The binder covered a patch of loops and strands, where aromatic and aliphatic side chains lay among polar and acidic ones. This surface belonged to the target, a Tat pathway signal sequence domain protein from Paenibacillus, possibly just one domain of it. All structures and effects on binding here were computed, and none was measured in a lab.

Target sequence: MFKLKKIVPALVVTASLLLSSQSAFAVSGLADTRSEALNVYPNTDYTWTLDTAADEDWFYWTNSTSSTQYLSGSLLSPAGKNYNLQLVLVTAGGWEYILNTNDNGPGQHDGFNSTLQPGDKIYFKIRPSGFDYDKSNPYKFNFKVS

Starting binder, a 76-residue minibinder: QHLYEFDPKQMELLARKTILQNPELQKMSPEDARKYVEKRGEEIKGDDASEEAKAFYLHLADRIFDLHPEVIAALQ

The two are predicted to dock like this:
């Protein structure tokens, strides 16, 4: 007829498996969109992977100083892969400018320069070009201010 | 008082991203991962922007230490 206690143990095991499969679901909100962009800082390298062809990494930095800052930086794609770097400059007055870097091909640096006035914010968007991603080998991204 | 304040939610997300998307850091113990990130901050040479970046790396290293076991377990 029914085995209520046996059913209850099976349900508990199922619930435990669901709890223990805390997987890449935590990847959601990890800089995948501009609104999820993460604050990064100059004068160092950042090394992260892109894990799918649709993966995008968004970062930002704000010139909160009282001086004009001159940015330079680069993106180095993993060997044999080609990633794109796009910048979005948002002025303190609210104007937006989209700046693309040159695509220098697989395994090459994509360099950029920009000028930020006090209160200006810059976004960095990193993504694969087409199907060109490597979940095992990180890109290297850096920028400097002066 | 702290000289620099960082959004705790942003620090958590960045720590999770760093563990999930840095394969070398995934191979480390929680303490070695913390030391690795602390060393990155110590290597930054200084003006005022660099001091904030150093403080940022110290906070990030602390979050990585706490979150590393959880994130690695989720990758299993």
């Amino acid at each position: 007829m029914f085995k209520l206690k046996k059913i209850v143990p099976a349900l508990v095991v199922t619930a435990s498996l669901l709890l223990s499969s805390q997987s890449a679901f935590a990847v959601s909100g990890l800089a995948d969109t501009r609104s999820e962009a993460l604050n990064v800082y100059p004068n160092t390298d950042y090394t992260w992977t892109l894990d799918t062809a649709a993966d995008e990494d968004w970062f930002y930095w704000t010139n909160s100083t009282s001086s004009t800052q001159y940015l330079s930086g680069s993106l180095l794609s993993p060997a044999g892969k080609n990633y794109n770097l796009q910048l979005v400059l948002v002025t303190a007055g609210g104007w937006e400018y989209i700046l693309n870097t040159n695509d220098n091909g697989p395994g090459q640096h994509d360099g950029f320069n920009s000028t930020l006035q006090p209160g200006d914010k810059i976004y960095f968007k990193i993504r694969p070009s087409g199907f060109d991603y490597d979940k095992s080998n990180p890109y290297k991204f850096n920028f400097k201010v002066s | 008082q702290h000289l620099y304040e960082f959004d705790p939610k942003q620090m958590e997300l960045l720590a999770r991203k760093t563990i999930l998307q840095n394969p070398e850091l995934q191979k480390m113990s929680p303490e070695d991962a913390r030391k690795y990130v602390e060393k990155r901050g110590e290597e930054i040479k200084g003006d005022d922007a660099s001091e904030e970046a150093k403080a940022f790396y110290l906070h990030l290293a602390d979050r990585i230490f706490d979150l590393h076991p959880e994130v690695i377990a989720a990758l299993q």

Each candidate was made from, and compared with, the best design so far, called the parent. Edits always refer to binder residues.

## Candidate 1: L3N+L13I+K45L

Binder L13, in helix 1, packed on target L38, while L3 and K45 had no steady contact. The edits were predicted to strengthen binding, and this candidate became the parent.

In a shifted pose, I13 touched target A31 and E36 as well as L38. N3 grazed target Y41, and L45 stayed free. The branched isoleucine may have fitted this loop better, though no edit could be credited alone.

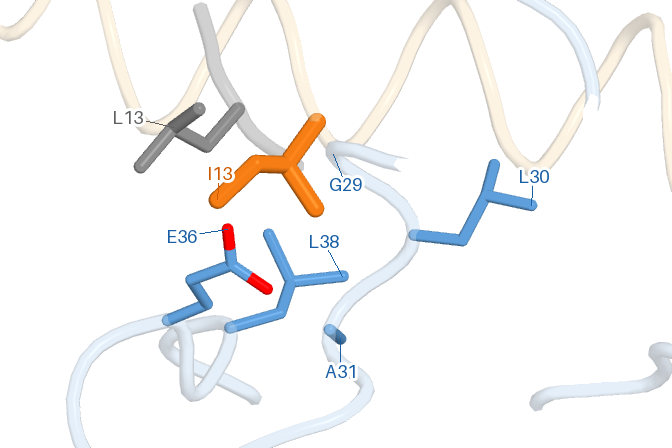
L13I beside target L30, A31, E36 and L38, with the old side chain gray, the new one orange and target residues blue. Throughout, dashed lines are the polar contacts of just the one model drawn; the discussion ignores those that don't recur across predictions.

## Candidate 2: Y4L+F6W+F56Y

In the binder's opening loop, Y4 packed on target N39 and Y41 and hydrogen-bonded to the N39 backbone. F6 was free, and F56, in helix 4, lay against target P9 and V13. Computed binding went down.

None of the new side chains held a steady contact. Leucine has neither tyrosine's ring nor its hydroxyl, which could account for part of the loss.

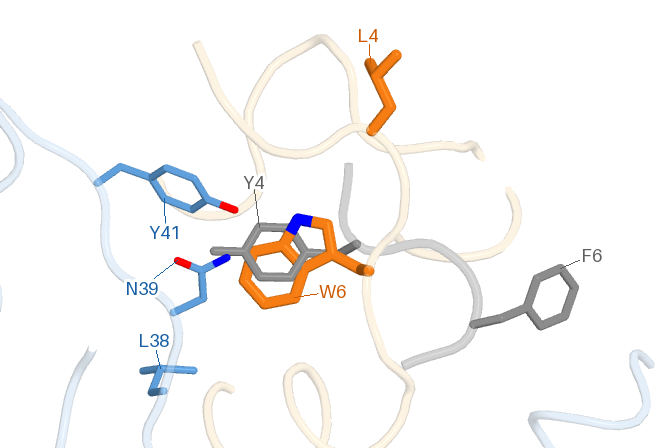
Y4L and F6W near target L38, N39 and Y41, with the old binder laid onto the new pose.

## Candidate 3: E12N+R40S+F56I

Binder E12 hydrogen-bonded to target S16, R40 reached from helix 3 to the backbone of target D45, and F56 packed on target P9 and V13. The calculation strongly disfavored this set.

No reliable pose emerged. Serine was probably too short to replace arginine's hydrogen bond, but the other edits may also have contributed.

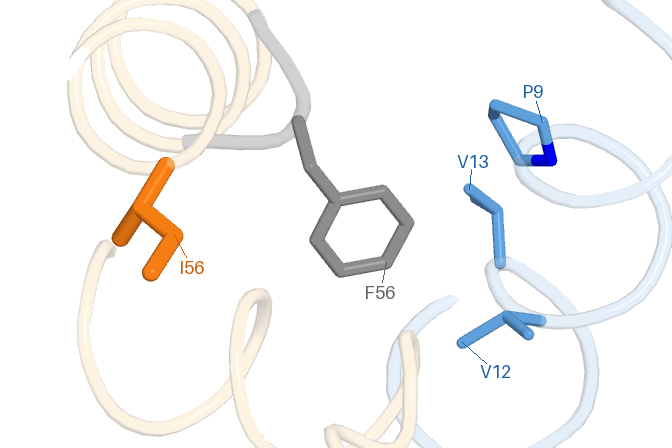
F56I laid onto the parent's pose, near target P9, V12 and V13.

## Candidate 4: Q1M+H2F+Y4W

At the binder's N-terminus, Q1 was free, H2 rested on target Y41, and Y4 held target N39 and Y41. Binding was predicted to weaken sharply.

The binder could not be placed with confidence. Larger rings may have crowded the site, and tryptophan lacks tyrosine's hydroxyl.

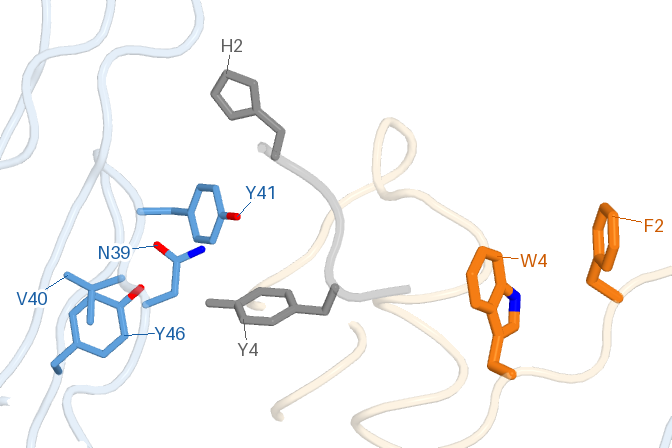
Y4W and H2F laid onto the parent's pose, near target N39, V40, Y41 and Y46.

## Candidate 5: I13L+K27G+F56H

Binder I13 sat against target A31, E36 and L38, and F56 against target P9 and V13. K27, in helix 2, had no steady partner. Computed binding fell steeply.

The restored L13 packed on target L30, A31 and L38, H56 lost touch, and binder K17 gave up its hydrogen bond to the target L30 backbone. This fitted a preference for isoleucine, although glycine could also have loosened helix 2.

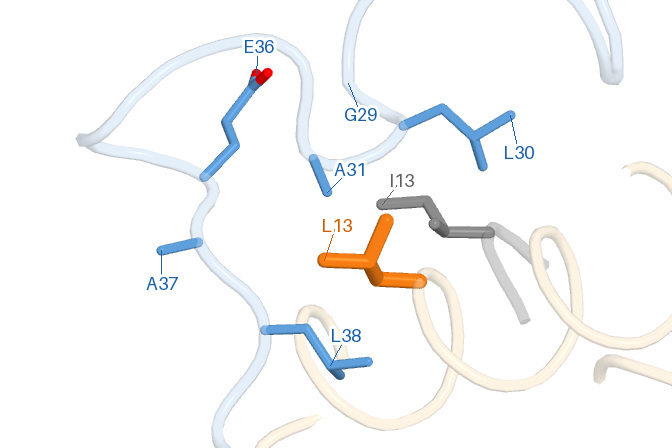
I13L beside target L30, A31, E36 and L38.

## Candidate 6: P69K

P69 lay in a loop near the binder's C-terminus, without steady target contact. Lysine there was strongly disfavored by the calculation.

The pose became uncertain, which the contacts did not explain. Proline's rigid backbone may have helped shape the binder itself.

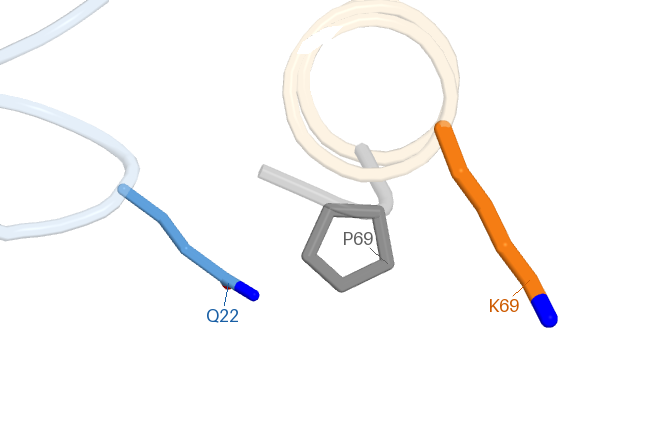
P69K laid onto the parent's pose, near target Q22.

## Candidate 7: N3L+K9F+E12Y

Binder N3 brushed target Y41, K9 brushed target E36, and E12 hydrogen-bonded to target S16. Together, the edits were predicted to weaken binding greatly.

Y12 packed on target L18, L19 and F25, F9 grazed target L18 and E36, and L3 made a backbone hydrogen bond to target Y41. Meanwhile, binder Y4 stopped packing on target Y41, and K17 lost its bond to target L30. The new hydrophobic contacts may have drawn the binder out of a better position.

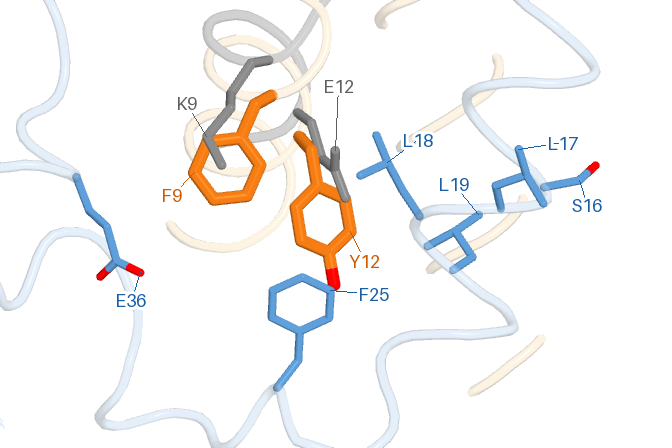
E12Y and K9F near target L18, L19, F25 and E36.

## Candidate 8: Q1V+L60F+R63Q

Binder Q1 was free. In helix 4, L60 packed on target V13, and R63 lightly touched target V13 and L17. Computed binding dropped a long way.

No dependable pose was found. The bulkier phenylalanine might have disturbed helix packing, but the cause could not be isolated.

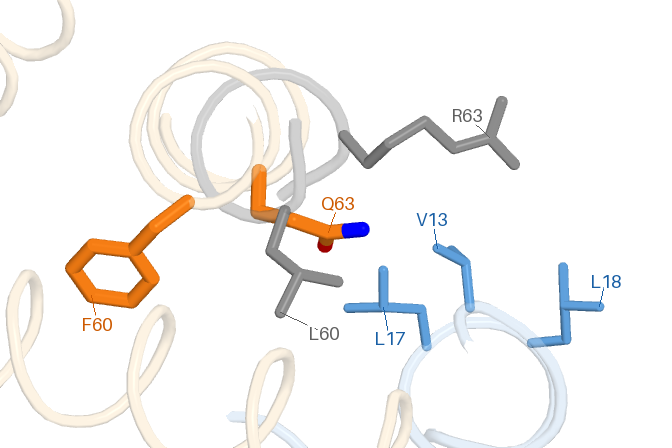
L60F and R63Q laid onto the parent's pose, near target V13, L17 and L18.

## Candidate 9: Y4F+E12D+Q21L

Binder Y4 hydrogen-bonded to the target N39 backbone, and E12 to target S16. Q21, ending helix 1, packed on target W48 and paired backbone to backbone with target T49. The calculation came out heavily against this candidate.

Its placement was unreliable. Removing tyrosine's hydroxyl, shortening the glutamate and replacing glutamine's amide could each have cost a polar interaction.

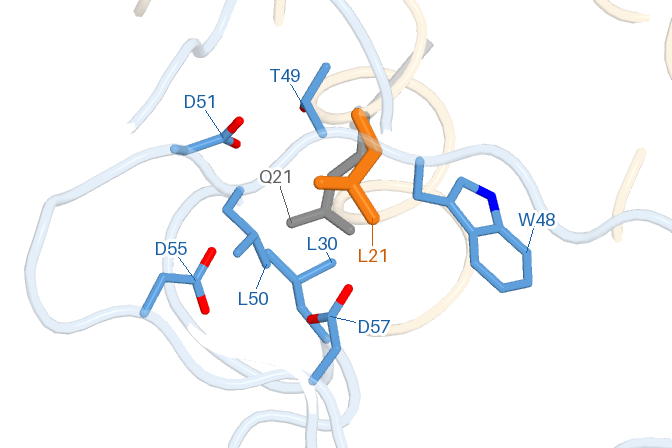
Q21L laid onto the parent's pose, near target L30, W48, T49 and D57.

## Candidate 10: I44L

Binder I44, in helix 3, packed on the target's strand residues Y46 and W48. Computed binding went up, making this the new parent.

L44 kept only Y46, but the pose shifted so that binder I13 reached target G29 and K17 gained a backbone hydrogen bond to target W48. Binder E12 and F56 let go of target S16 and P9, respectively. Leucine branches farther from the backbone than isoleucine, which perhaps let helix 1 settle better.

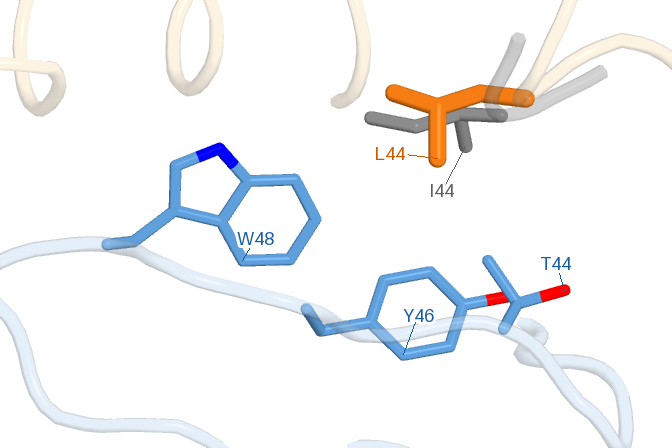
I44L beside target T44, Y46 and W48.

## Candidate 11: R16K

From helix 1, binder R16 skimmed the target loop of S28, G29 and L30. Although it kept the charge, the edit was predicted to weaken binding severely.

K16 packed on target L30, but binder I13 came off target G29 and A31, and Y4 lost its hydrogen bond to target N39. Arginine's broad, flat tip may have helped position the helix.

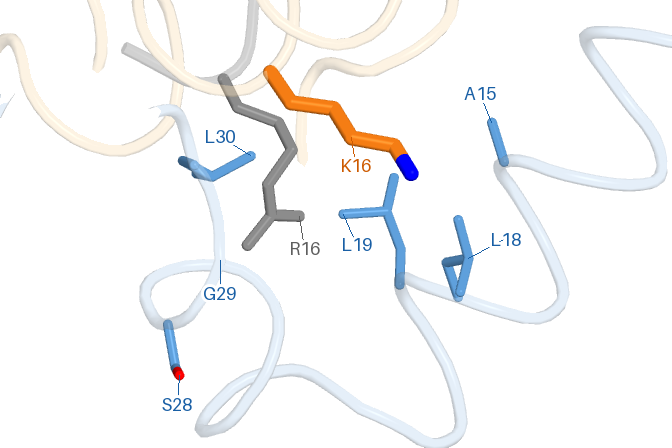
R16K near target S28, G29 and L30.

## Candidate 12: K17I+L20I+F56H

Binder K17 packed on target L30, W48 and F59, hydrogen-bonded to L30 and W48, and formed a salt bridge with target D57. L20 grazed target L30 and D51, and F56 was by now free. Computed binding plunged.

No trustworthy pose remained. Losing the lysine was the likeliest cause, since isoleucine cannot pair with an aspartate.

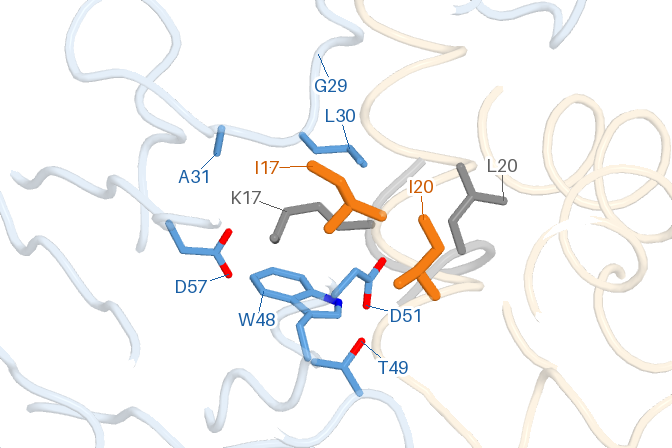
K17I and L20I laid onto the parent's pose, near target L30, W48, D51 and D57.

## Candidate 13: Q1L

The binder's first residue made a backbone hydrogen bond to target Y41. The calculation disfavored leucine there by a wide margin.

The pose was uncertain. Leucine has the same backbone groups, so the contacts offered no clear explanation.

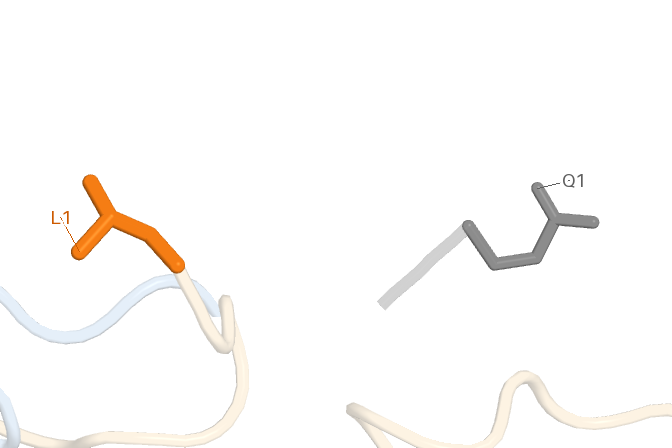
Q1L laid onto the parent's pose, with no target residue close enough to draw.

## Candidate 14: K17D+T18I+Q21N

Binder K17 paired with target D57, and T18 barely reached target W48. Q21 packed on target L30 and W48 and hydrogen-bonded to the target T49 backbone. A large weakening of binding was predicted.

The binder found no convincing placement. Aspartate probably turned the salt bridge into repulsion, and asparagine may have lacked glutamine's reach.

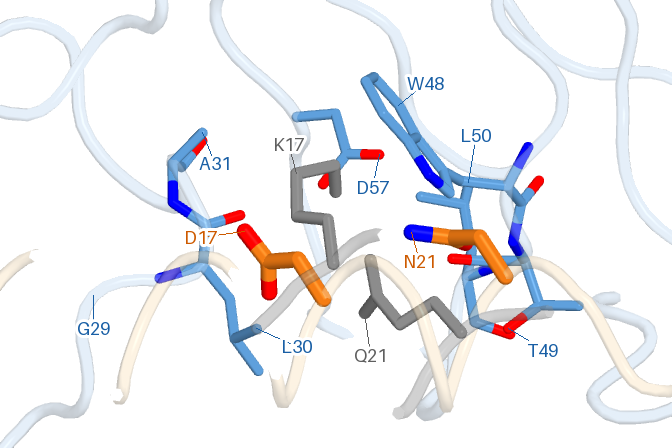
K17D and Q21N laid onto the parent's pose, near target L30, W48, T49 and D57.

## Candidate 15: Q21E+L44F+F56Y

Binder Q21 met target L30, W48 and T49, L44 rested on target Y46, and F56 had no steady partner. Computed binding went far down.

E21 kept the backbone pairing with T49 but brought a negative charge close to target D51, D55 and D57. F44 spread over target T44, Y46 and W48, while Y56 stayed free. Repulsion plausibly outweighed any added packing.

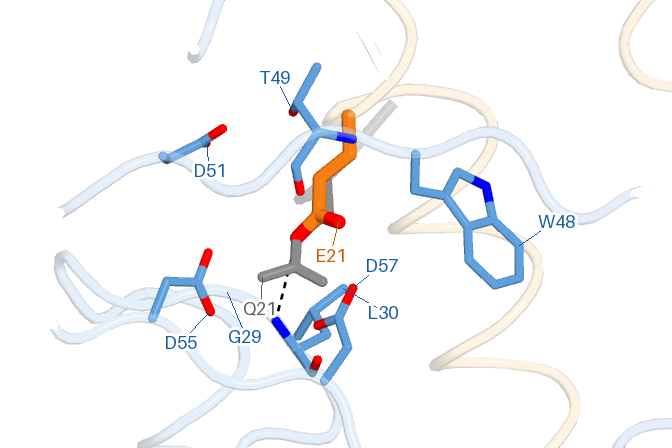
Q21E near target W48, T49, D51, D55 and D57.

## Candidate 16: R40I+R63L+P69L

Binder R40 hydrogen-bonded to the target D45 backbone, whereas R63 and P69 made no steady contact. These edits were heavily disfavored by the calculation.

No reliable pose resulted. Isoleucine's side chain cannot donate that hydrogen bond, though replacing P69 had already been costly in candidate 6.

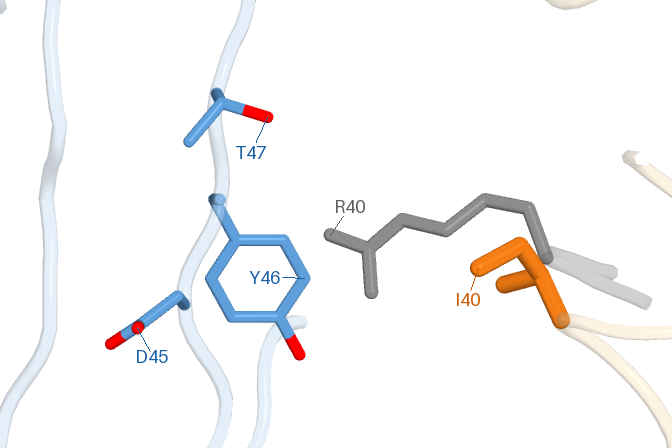
R40I laid onto the parent's pose, near target D45, Y46 and T47.

## Candidate 17: E51D+F56H+L67E

Binder E51, F56 and L67 all lay in helix 4, none steadily touching the target. The combination was predicted to strengthen binding, and it became the parent.

The pose shifted, but the new residues stayed free too, leaving the gain unexplained by contacts. A more polar helix surface may have helped. F56H had also appeared in candidates 5 and 12, so it was no guarantee of improvement.

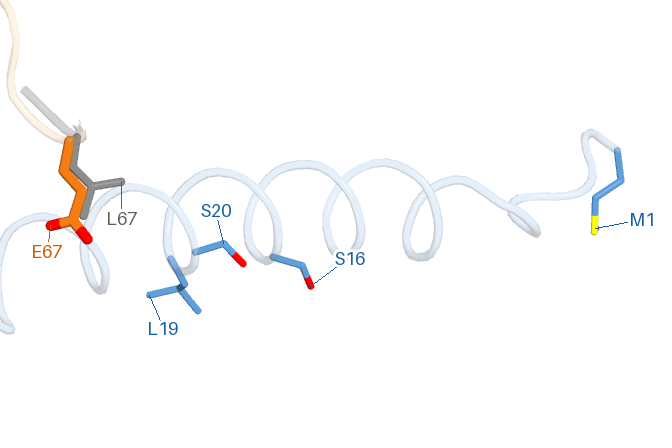
L67E near target M1, S16, L19 and S20.

## Candidate 18: Q10K

Binder Q10, in helix 1, packed on target L38 and hydrogen-bonded to the backbone of target A37 and N39. Computed binding declined.

K10 packed on target E36, A37 and L38 and kept the A37 bond, but lost the one to N39. A new salt bridge between binder K9 and target E36 did not compensate. Glutamine's amide both donates and accepts hydrogen bonds, which probably suited this backbone better than lysine's donor-only tip.

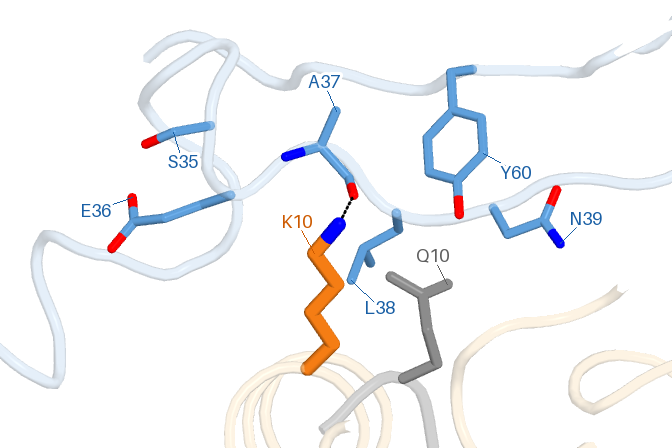
Q10K beside target E36, A37, L38 and N39.

## Candidate 19: T18V

Binder T18, in helix 1, made only glancing contact with target W48. Valine was predicted to weaken binding substantially.

V18 touched W48 just as lightly, but binder I13, K17 and L20 lost packing on target A31, F59 and L30, respectively. Swapping a hydroxyl for a methyl may have nudged the helix, though the local contact did not show why.

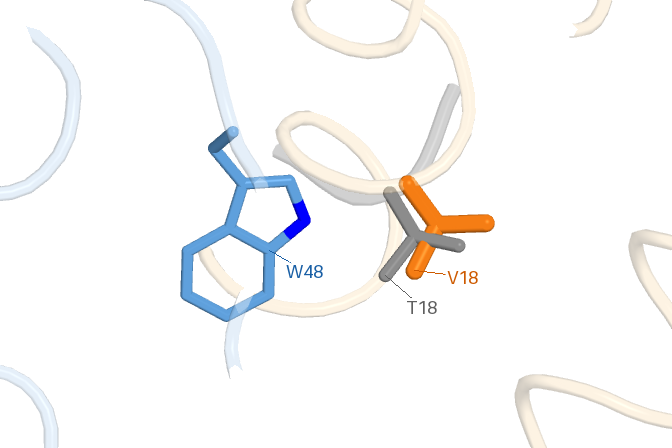
T18V beside target W48, with the old binder laid onto the new pose.

## The final design

Candidate 17 was the best overall, carrying L3N+L13I+I44L+K45L+E51D+F56H+L67E. Its modelled interface was confident, and the calculation favored it far above the start.

Final binder sequence: QHNYEFDPKQMEILARKTILQNPELQKMSPEDARKYVEKRGEELLGDDASDEAKAHYLHLADRIFDEHPEVIAALQ

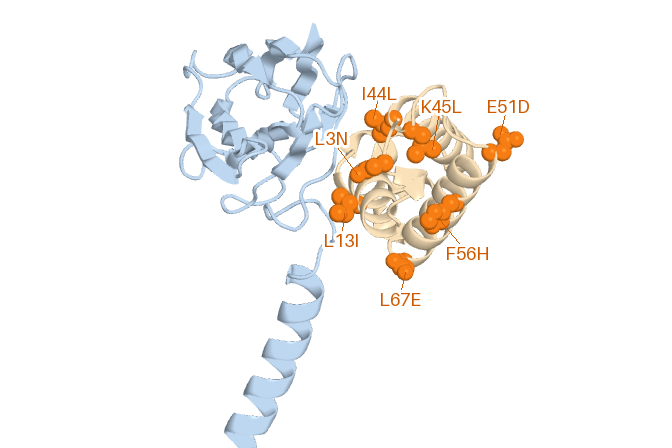
The whole final complex, with the target pale blue, the binder pale orange and side chains that differ from the start as orange spheres.

## What this target wanted

The predictions favored an interface carried by the binder's helix 1. Its K17 combined a long chain against target L30, W48 and F59 with a positive tip for target D57. Around it, aliphatic I13, L14 and L20 covered the target's G29–A31 loop, L38 and W48. Neutral amides suited binder positions 10 and 21, beside the target's A37–N39 backbone and W48–T49, respectively. Arginine was preferred to lysine at 16, and threonine to valine at 18.

On the flanks, the favored binder set H2, N3 and Y4 against target N39 and Y41, R40 against the target D45 backbone, and a leucine at 44 on target Y46. Much of the evidence for these came from combined edits, though leucine's advantage over isoleucine at 44 stood alone.

The predictions argued against negative charge at binder positions 17 and 21, near the target's aspartates, and against trading polar interface residues for hydrophobic ones. They also disfavored replacing binder Q1 or P69, for reasons the contacts left unclear.